The target was the beta-barrel protein YwiB from Jeotgalicoccus.

Target sequence: MVVRQTYKLTQVVATSTENKRFEQTLDVNVKTKKGSTYYLYTEALDEHKLKCVLKVEENRVKIRRRGVINMNFTFVKDTLTDTFYESLAGRHHFFVHTNDIQLNDNVIHIDYDLYEGDEKLGNYKYTLKKEEK

Starting minibinder sequence: NKKSKYEKLKELIEELKKELSGNEEKVEEIQEKAIEVFSSSQDPIFGNPKFSARVLKRFVEKIKKEKEKEKQ

Backbone model:
């Protein structure tokens, strides 16, 4: 079953020197299959578009972004995971420590710390919130 | 004709490659321009200043390594 709905994506990035807030309204196709829920959407990134899939599983959330940026993050509460991030700047090996995941019918919220090697790049708060109309 | 941020960054990296072993003032100017391109990005990772600093350091190291191989 597929349902198309409007969501607001908010990402708050905190580094040692600044906080930045990124917001985008998305048309999201929501699909449930075998106990997993898929959120399919396209992000706008300047003149480019990224095809994205957020998958909610029993014990984790996965986000895949494809286009001029390629990444596949796995979020497991209180757990360090690793991944690769590809962009025009090259390929980077990241570690993701998930501090919190909050899920309900209207909101997906993920709080995580991002690392490359021993250096913390920042704290990220990812919120995908359903909008009515 | 307006250049994309992607195209602008590629040009700055190629210019950096030309100037890296010579003009230090020019190298600093190129790096500052590249940081501005990164910081204007709407991607939360690509636009993170710690990420862009590490990217530029990596490019500089890669270019120096390639030039050392050409001398062998």
């Amino acid at each position: 079953m597929v349902v198309r709905q409007t969501y607001k994506l908010t990402q708050v990035v905190a580094t040692s020197t600044e906080n930045k807030r990124f917001e985008q309204t998305l048309d999201v196709n929501v699909k449930t299959k075998k106990g997993s829920t898929y959120y399919l959407y396209t992000e706008a990134l300047d003149e480019h578009k990224l095809k994205c899939v957020l998958k909610v599983e029993e014990n984790r959330v996965k986000i895949r972004r494809r286009g001029v940026i390629n990444m596949n993050f796995t979020f497991v509460k209180d757990t360090l995971t690793d991944t690769f991030y590809e962009s025009l700047a090259g390929r980077h090996h990241f570690f993701v420590h998930t501090n919190d995941i909050q899920l309900n019918d209207n909101v997906i919220h993920i709080d995580y710390d991002l690392y490359e090697g021993d250096e913390k790049l920042g704290n990220y708060k990812y919120t995908l919130k359903k909008e009515e109309k | 004709n307006k250049k994309s941020k992607y195209e602008k960054l590629k040009e700055l990296i190629e210019e950096l490659k030309k100037e890296l072993s010579g003009n230090e003032e020019k190298v600093e100017e190129i790096q500052e321009k590249a940081i501005e391109v990164f910081s204007s990005s709407q991607d939360p990772i690509f636009g993170n200043p710690k990420f862009s600093a590490r990217v530029l350091k990596r490019f500089v190291e890669k270019i120096k390594k390639e030039k050392e191989k050409e001398k062998q």

All structures and binding outcomes described here were computed, not measured.

## Variant 1: P44K, N48R

In the binder's central loop, P44 lay against target Q11, F22 and Y124, while N48 hydrogen-bonded to Y124 and the L121 backbone. The edits were predicted to be strongly deleterious. No reliable binding pose emerged, perhaps because long, charged side chains could not fit where compact ones had been.

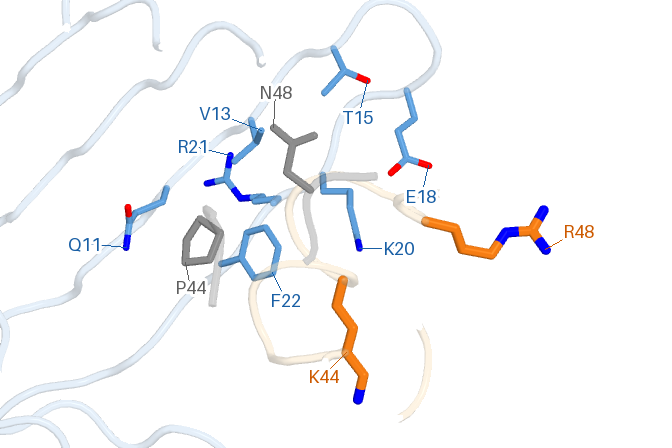
P44K and N48R laid onto the earlier pose near Q11, V13 and F22, with old side chains gray, new ones orange and target residues blue. Throughout, dashed lines are the polar contacts of just the one model drawn; some don't hold up in repeat predictions, and the text doesn't count them.

## Variant 2: Y6F, I45Q

Binder Y6, in helix 1, touched target L88, and loop residue I45 sat among target F73, Y85, F94, L114 and Y124. The pair was predicted to be neutral. F6 added target L45, H48 and V68, while Q45 gave up some hydrophobic packing but hydrogen-bonded to target R65 and Y112. Gains and losses may have balanced.

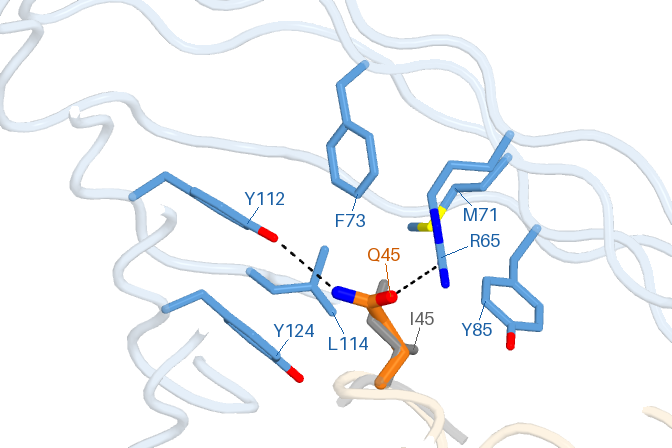
I45Q with target R65, Y85, Y112 and Y124.

## Variant 3: R54N, V55I, R58Q

On binder helix 3, R54 formed salt bridges with target E116 and E119, V55 touched A89, and R58 engaged H92 and E116. These edits were expected to reduce affinity. I55 reached H92, but N54 and Q58 offered only hydrogen bonds. Removing both positive charges beside an acidic patch may have been the cost.

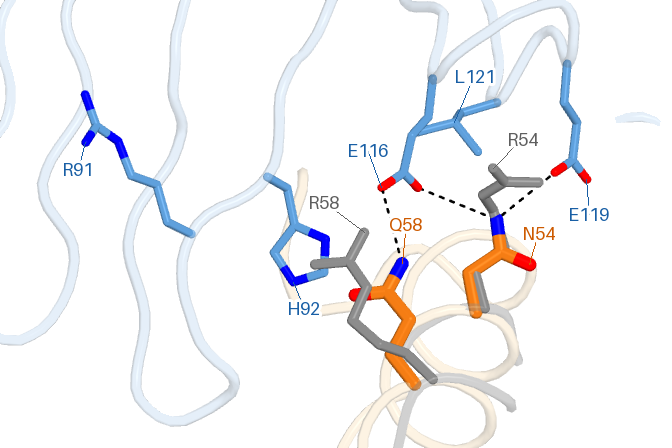
R54N and R58Q with target H92, E116 and E119.

## Variant 4: I45L, R54N

Binder I45 occupied the target's aromatic pocket around Y85, and R54 paired with its glutamates. Changing both was expected to hurt. L45 reached target M71 but lost F73, F94 and L114, and N54 hydrogen-bonded to E116 and E119. Either looser packing or weaker electrostatic attraction could have been responsible.

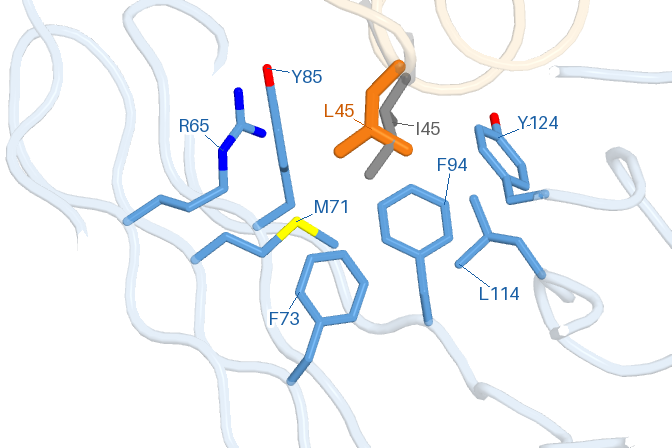
I45L with target M71, F73, F94 and L114.

## Variant 5: D43P, F46L, R58E

In the binder loop, D43 formed a salt bridge with target R65 and a hydrogen bond with Y85, while F46 touched Y85 and S87. Binder R58 paired with target E116. A large loss of affinity was predicted, and the complex could not be modelled with confidence. Proline could not replace the aspartate's bonds, and E58 might have repelled E116.

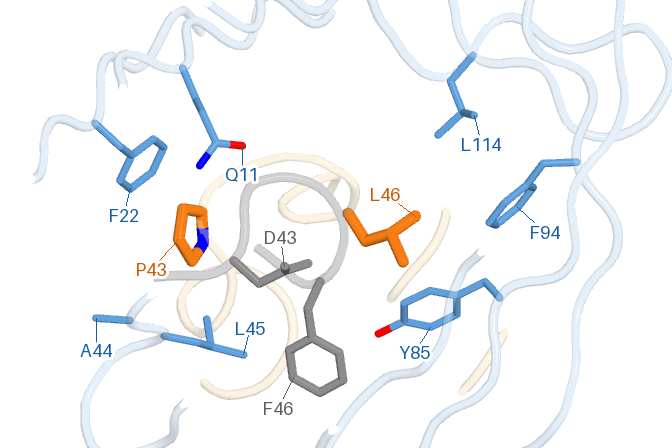
D43P and F46L with target F22, L45 and Y85.

## Variant 6: Y6F, S41I, F46L

Binder Y6 rested on target L88, loop residue S41 only grazed the target, and F46 contacted Y85 and S87. This combination was expected to enhance affinity, and it became the running best. F6 spread across target L45, H48, V68 and L88, binder L46 added target I69, and I41 remained peripheral. Broader hydrophobic contact was a plausible cause, though no edit was isolated.

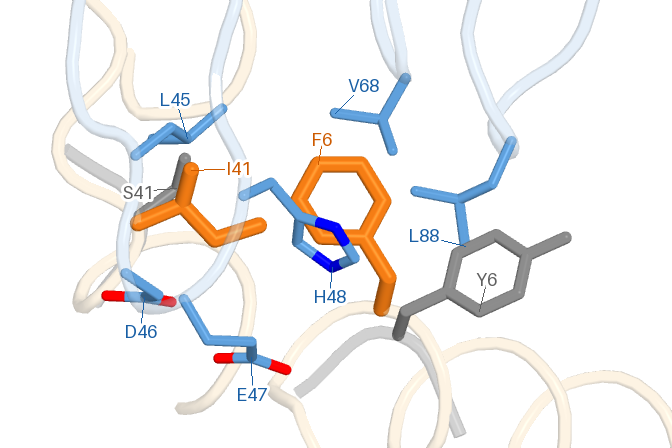
Y6F and S41I with target L45, H48, V68 and L88.

## Variant 7: I45L, R54V

Binder I45 still filled the aromatic pocket, and R54 still bridged to target E116 and E119. The variant was expected to leave affinity about unchanged. L45 touched only target M71 and Y124, while V54 lay against F94 and E116. Compared with variant 4, this hinted that packing at position 54 could substitute for charge, although the backgrounds differed.

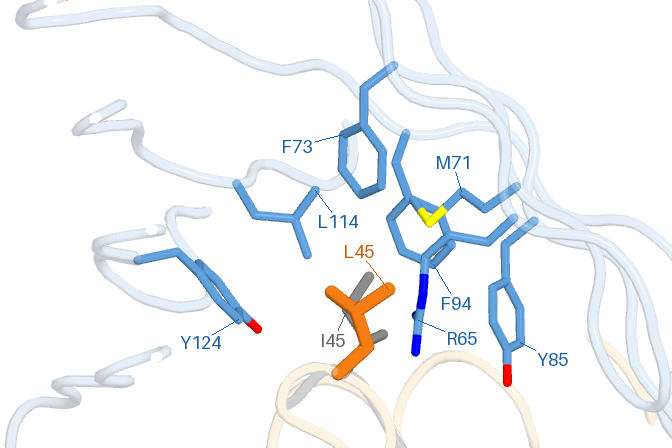
I45L with target M71, Y85 and Y124.

## Variant 8: K10M, F51R

K10, on binder helix 1, scarcely reached target L88, whereas F51, on helix 3, nestled against H92, F94 and L121. The edits were expected to hurt badly. M10 gained contact with L88, but R51 kept only L121, hydrogen-bonding to its backbone. Replacing a ring with a charge on this largely nonpolar surface was the likelier problem.

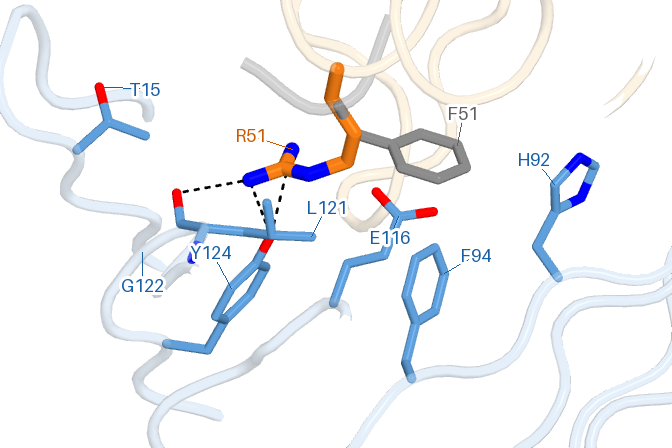
F51R with target H92, F94 and L121.

## Variant 9: D43Y, P44S

Binder D43 bonded to target R65 and Y85, and P44 rested on Q11, F22 and Y124. Replacing them was predicted to be highly deleterious. The binder shifted, with Y43 turning toward target E18, K20 and F22, and S44 keeping only F22. The loop had probably lost both a charged anchor and proline's rigidity.

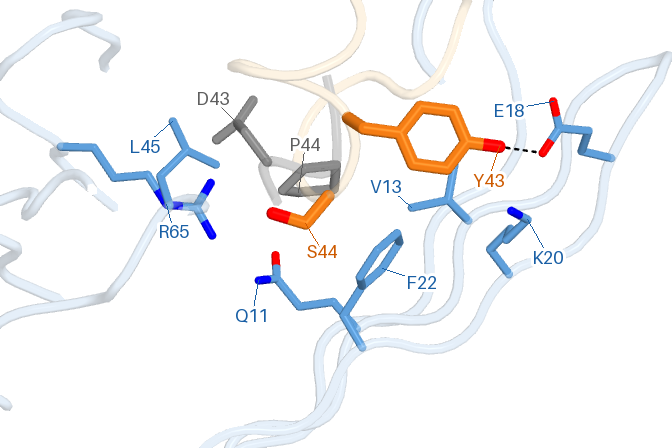
D43Y and P44S with target E18, K20, F22 and R65.

## Variant 10: L9D, I45L, L46F

Binder L9, in helix 1, touched target L88, I45 sat in the pocket, and L46 covered target I69, Y85 and S87. Affinity was expected to fall sharply, and no dependable pose was found. Since L45 and F46 had each appeared in well-defined complexes, suspicion fell on D9, a charge at a hydrophobic contact.

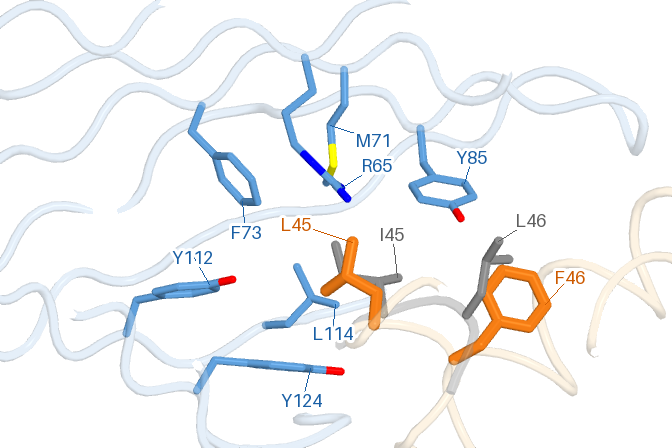
I45L and L46F with target F73, Y85 and Y124.

## Variant 11: L9I, S39V, I45P

Binder L9 contacted target L88, the backbone of S39 in helix 2 hydrogen-bonded to target K20, and I45 filled the pocket. The set was predicted to be deleterious. I9 retained L88, V39 lost the hydrogen bond, and P45 touched only Y85. Proline probably left the pocket underfilled, and neighboring P44 also lost target Y124.

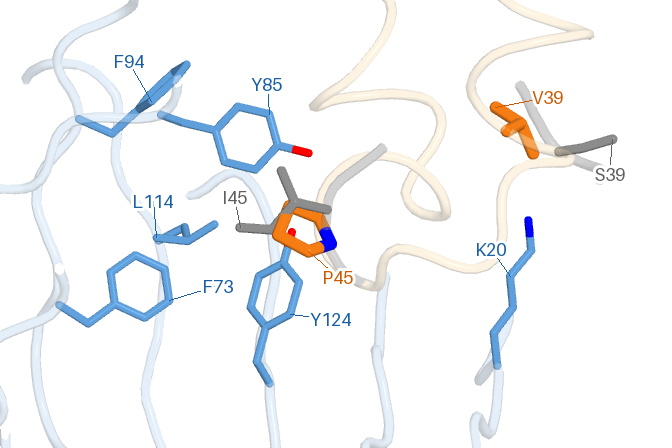
I45P and S39V with target K20, F73, Y85 and Y124.

## Variant 12: R54T, V55L

Binder R54 paired with target E116 and E119, while V55 touched only A89. These edits were expected to help and were carried forward as the running best. T54 lay against E116 without a salt bridge, and L55 extended across A89, H92 and F94. Added packing apparently outweighed the lost charge.

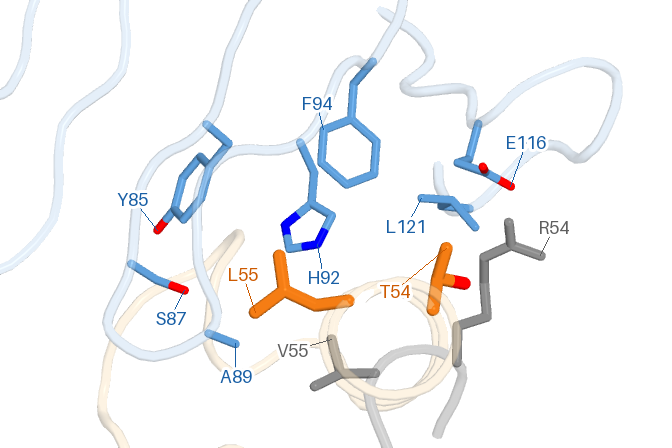
R54T and V55L with target A89, H92, F94 and E116.

## Variant 13: I13L, I45Q

In the running best, helix 1 residue I13 touched target L88 and A89, and I45 contacted F73, Y85 and Y124. The pair was predicted to be beneficial and became the new running best. L13 kept the same partners, while Q45 retained the aromatic contacts and hydrogen-bonded to target R65 and Y112.

Glutamine seemed to satisfy the pocket's polar groups, this time without sacrificing packing. Because I45Q had been part of neutral variant 2, the background or leucine's preference for helices may also have mattered.

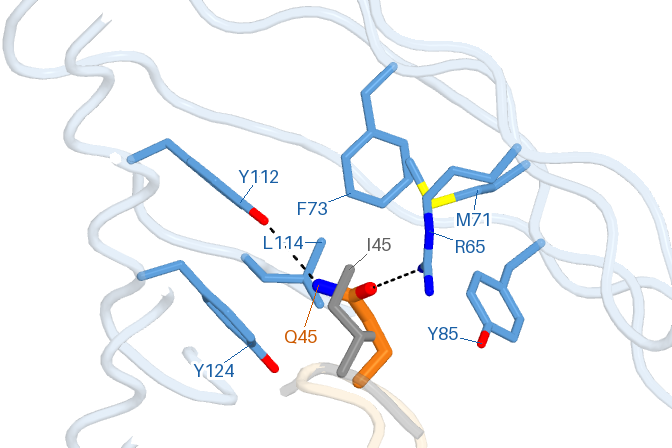
I45Q with target R65, F73, Y85, Y112 and Y124.

## Variant 14: S4T, T54V

Near the binder's N-terminus, S4 hydrogen-bonded to target E47, while T54 touched F94 and E116. The predicted effect was neutral, so the running best stood. T4 preserved the bond and V54 added L121, suggesting that position 54 did not need a hydroxyl.

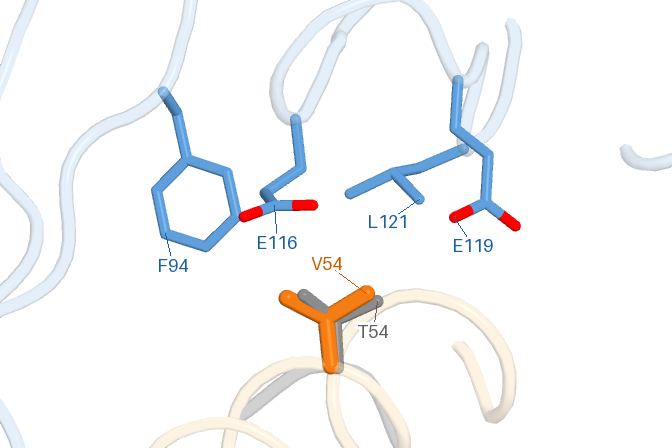
T54V with target F94, E116 and L121.

## Variant 15: S4T, S39V, Q42P

Binder S4 and S39 hydrogen-bonded to target E47 and K20, respectively, and loop residue Q42 touched F22. The edits were expected neither to help nor to hurt. T4 kept its bond, V39 lost its own, and P42 contacted target L45 and D46 instead of F22. These edge positions appeared tolerant.

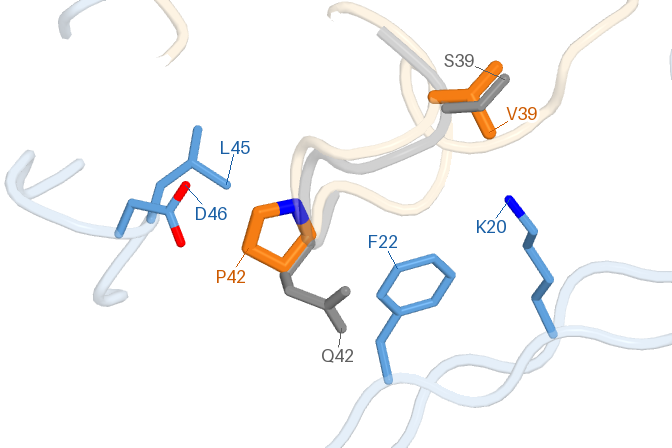
Q42P and S39V with target K20, F22, L45 and D46.

## Variant 16: F51I, F59W

On binder helix 3, F51 lay against target Y85, F94 and L114, and F59 touched A89. The changes were expected to reduce affinity greatly. I51 kept F94 and gained L121 but lost Y85 and L114, while W59 found no new partner. Isoleucine probably could not match the ring's reach, though tryptophan's bulk may have contributed.

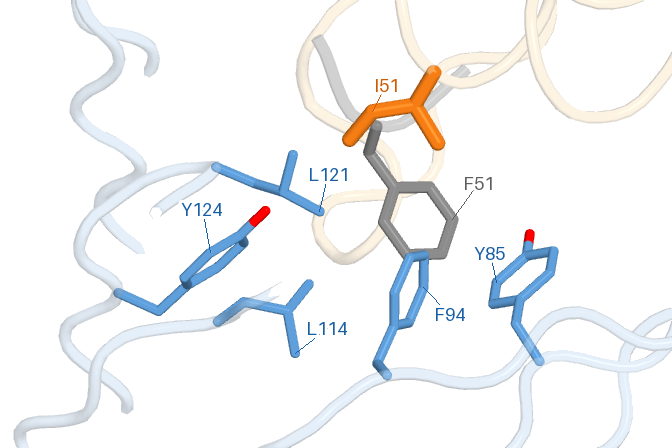
F51I with target Y85, F94, L114 and L121.

## Variant 17: L13D, F51L

Binder L13 covered target L88 and A89, and F51 contacted Y85, F94 and L114. This pair was predicted to be severely deleterious, yielding no trustworthy pose. A charge on the hydrophobic face of helix 1, the missing ring, or both could explain it.

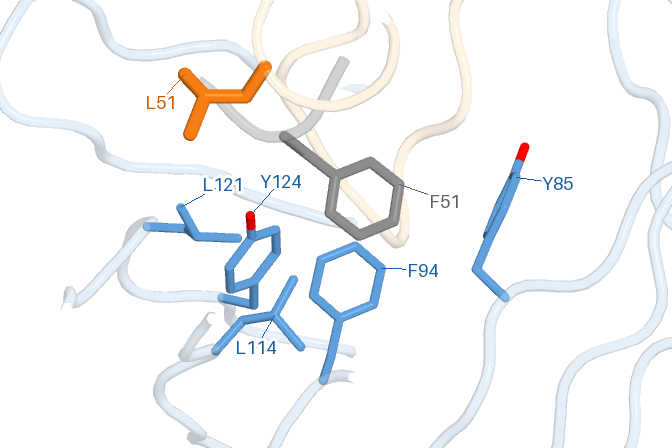
F51L with target Y85, F94 and L114.

## Final design and target preferences

Variant 13 was the overall best, carrying Y6F, I13L, S41I, I45Q, F46L, R54T and V55L. It was predicted to bind far better than the starting design, with a confidently modelled interface.

Final sequence: NKKSKFEKLKELLEELKKELSGNEEKVEEIQEKAIEVFSSIQDPQLGNPKFSATLLKRFVEKIKKEKEKEKQ

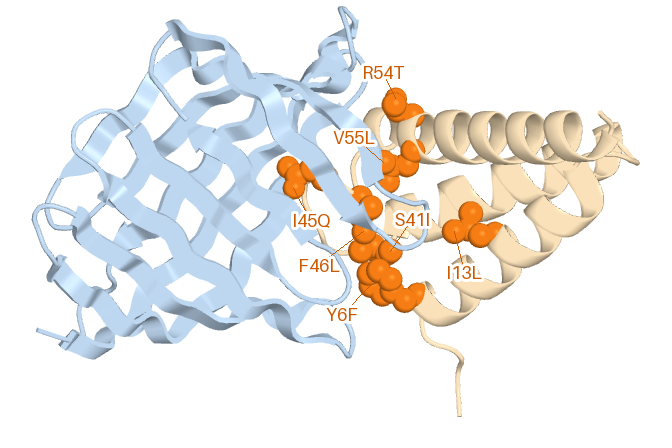
The final complex, with the target pale blue, the binder pale orange and side chains changed from the start as orange spheres.

The predictions favored a binder loop anchored by D43 against target R65 and Y85, P44 against F22 and Y124, and N48 bonding to L121 and Y124. At binder position 45, they favored a side chain that filled the aromatic pocket, with glutamine also reaching target R65 and Y112.

On binder helix 3, the preferred set was aromatic F51 against target Y85, F94 and L114, a small threonine or valine at 54, leucine at 55, and positive R58 beside target E116. Hydrophobic binder residues at 6, 9, 13 and 46 suited the surface around target Y85, L88 and A89, while positions 4, 39 and 42 tolerated the changes tried.

The predictions disfavored variants with aspartate at binder position 9 or 13, glutamate at 58, proline at 45, or replacements of D43, P44, N48 or F51. Because edits always came in groups, each single-position preference remained an inference.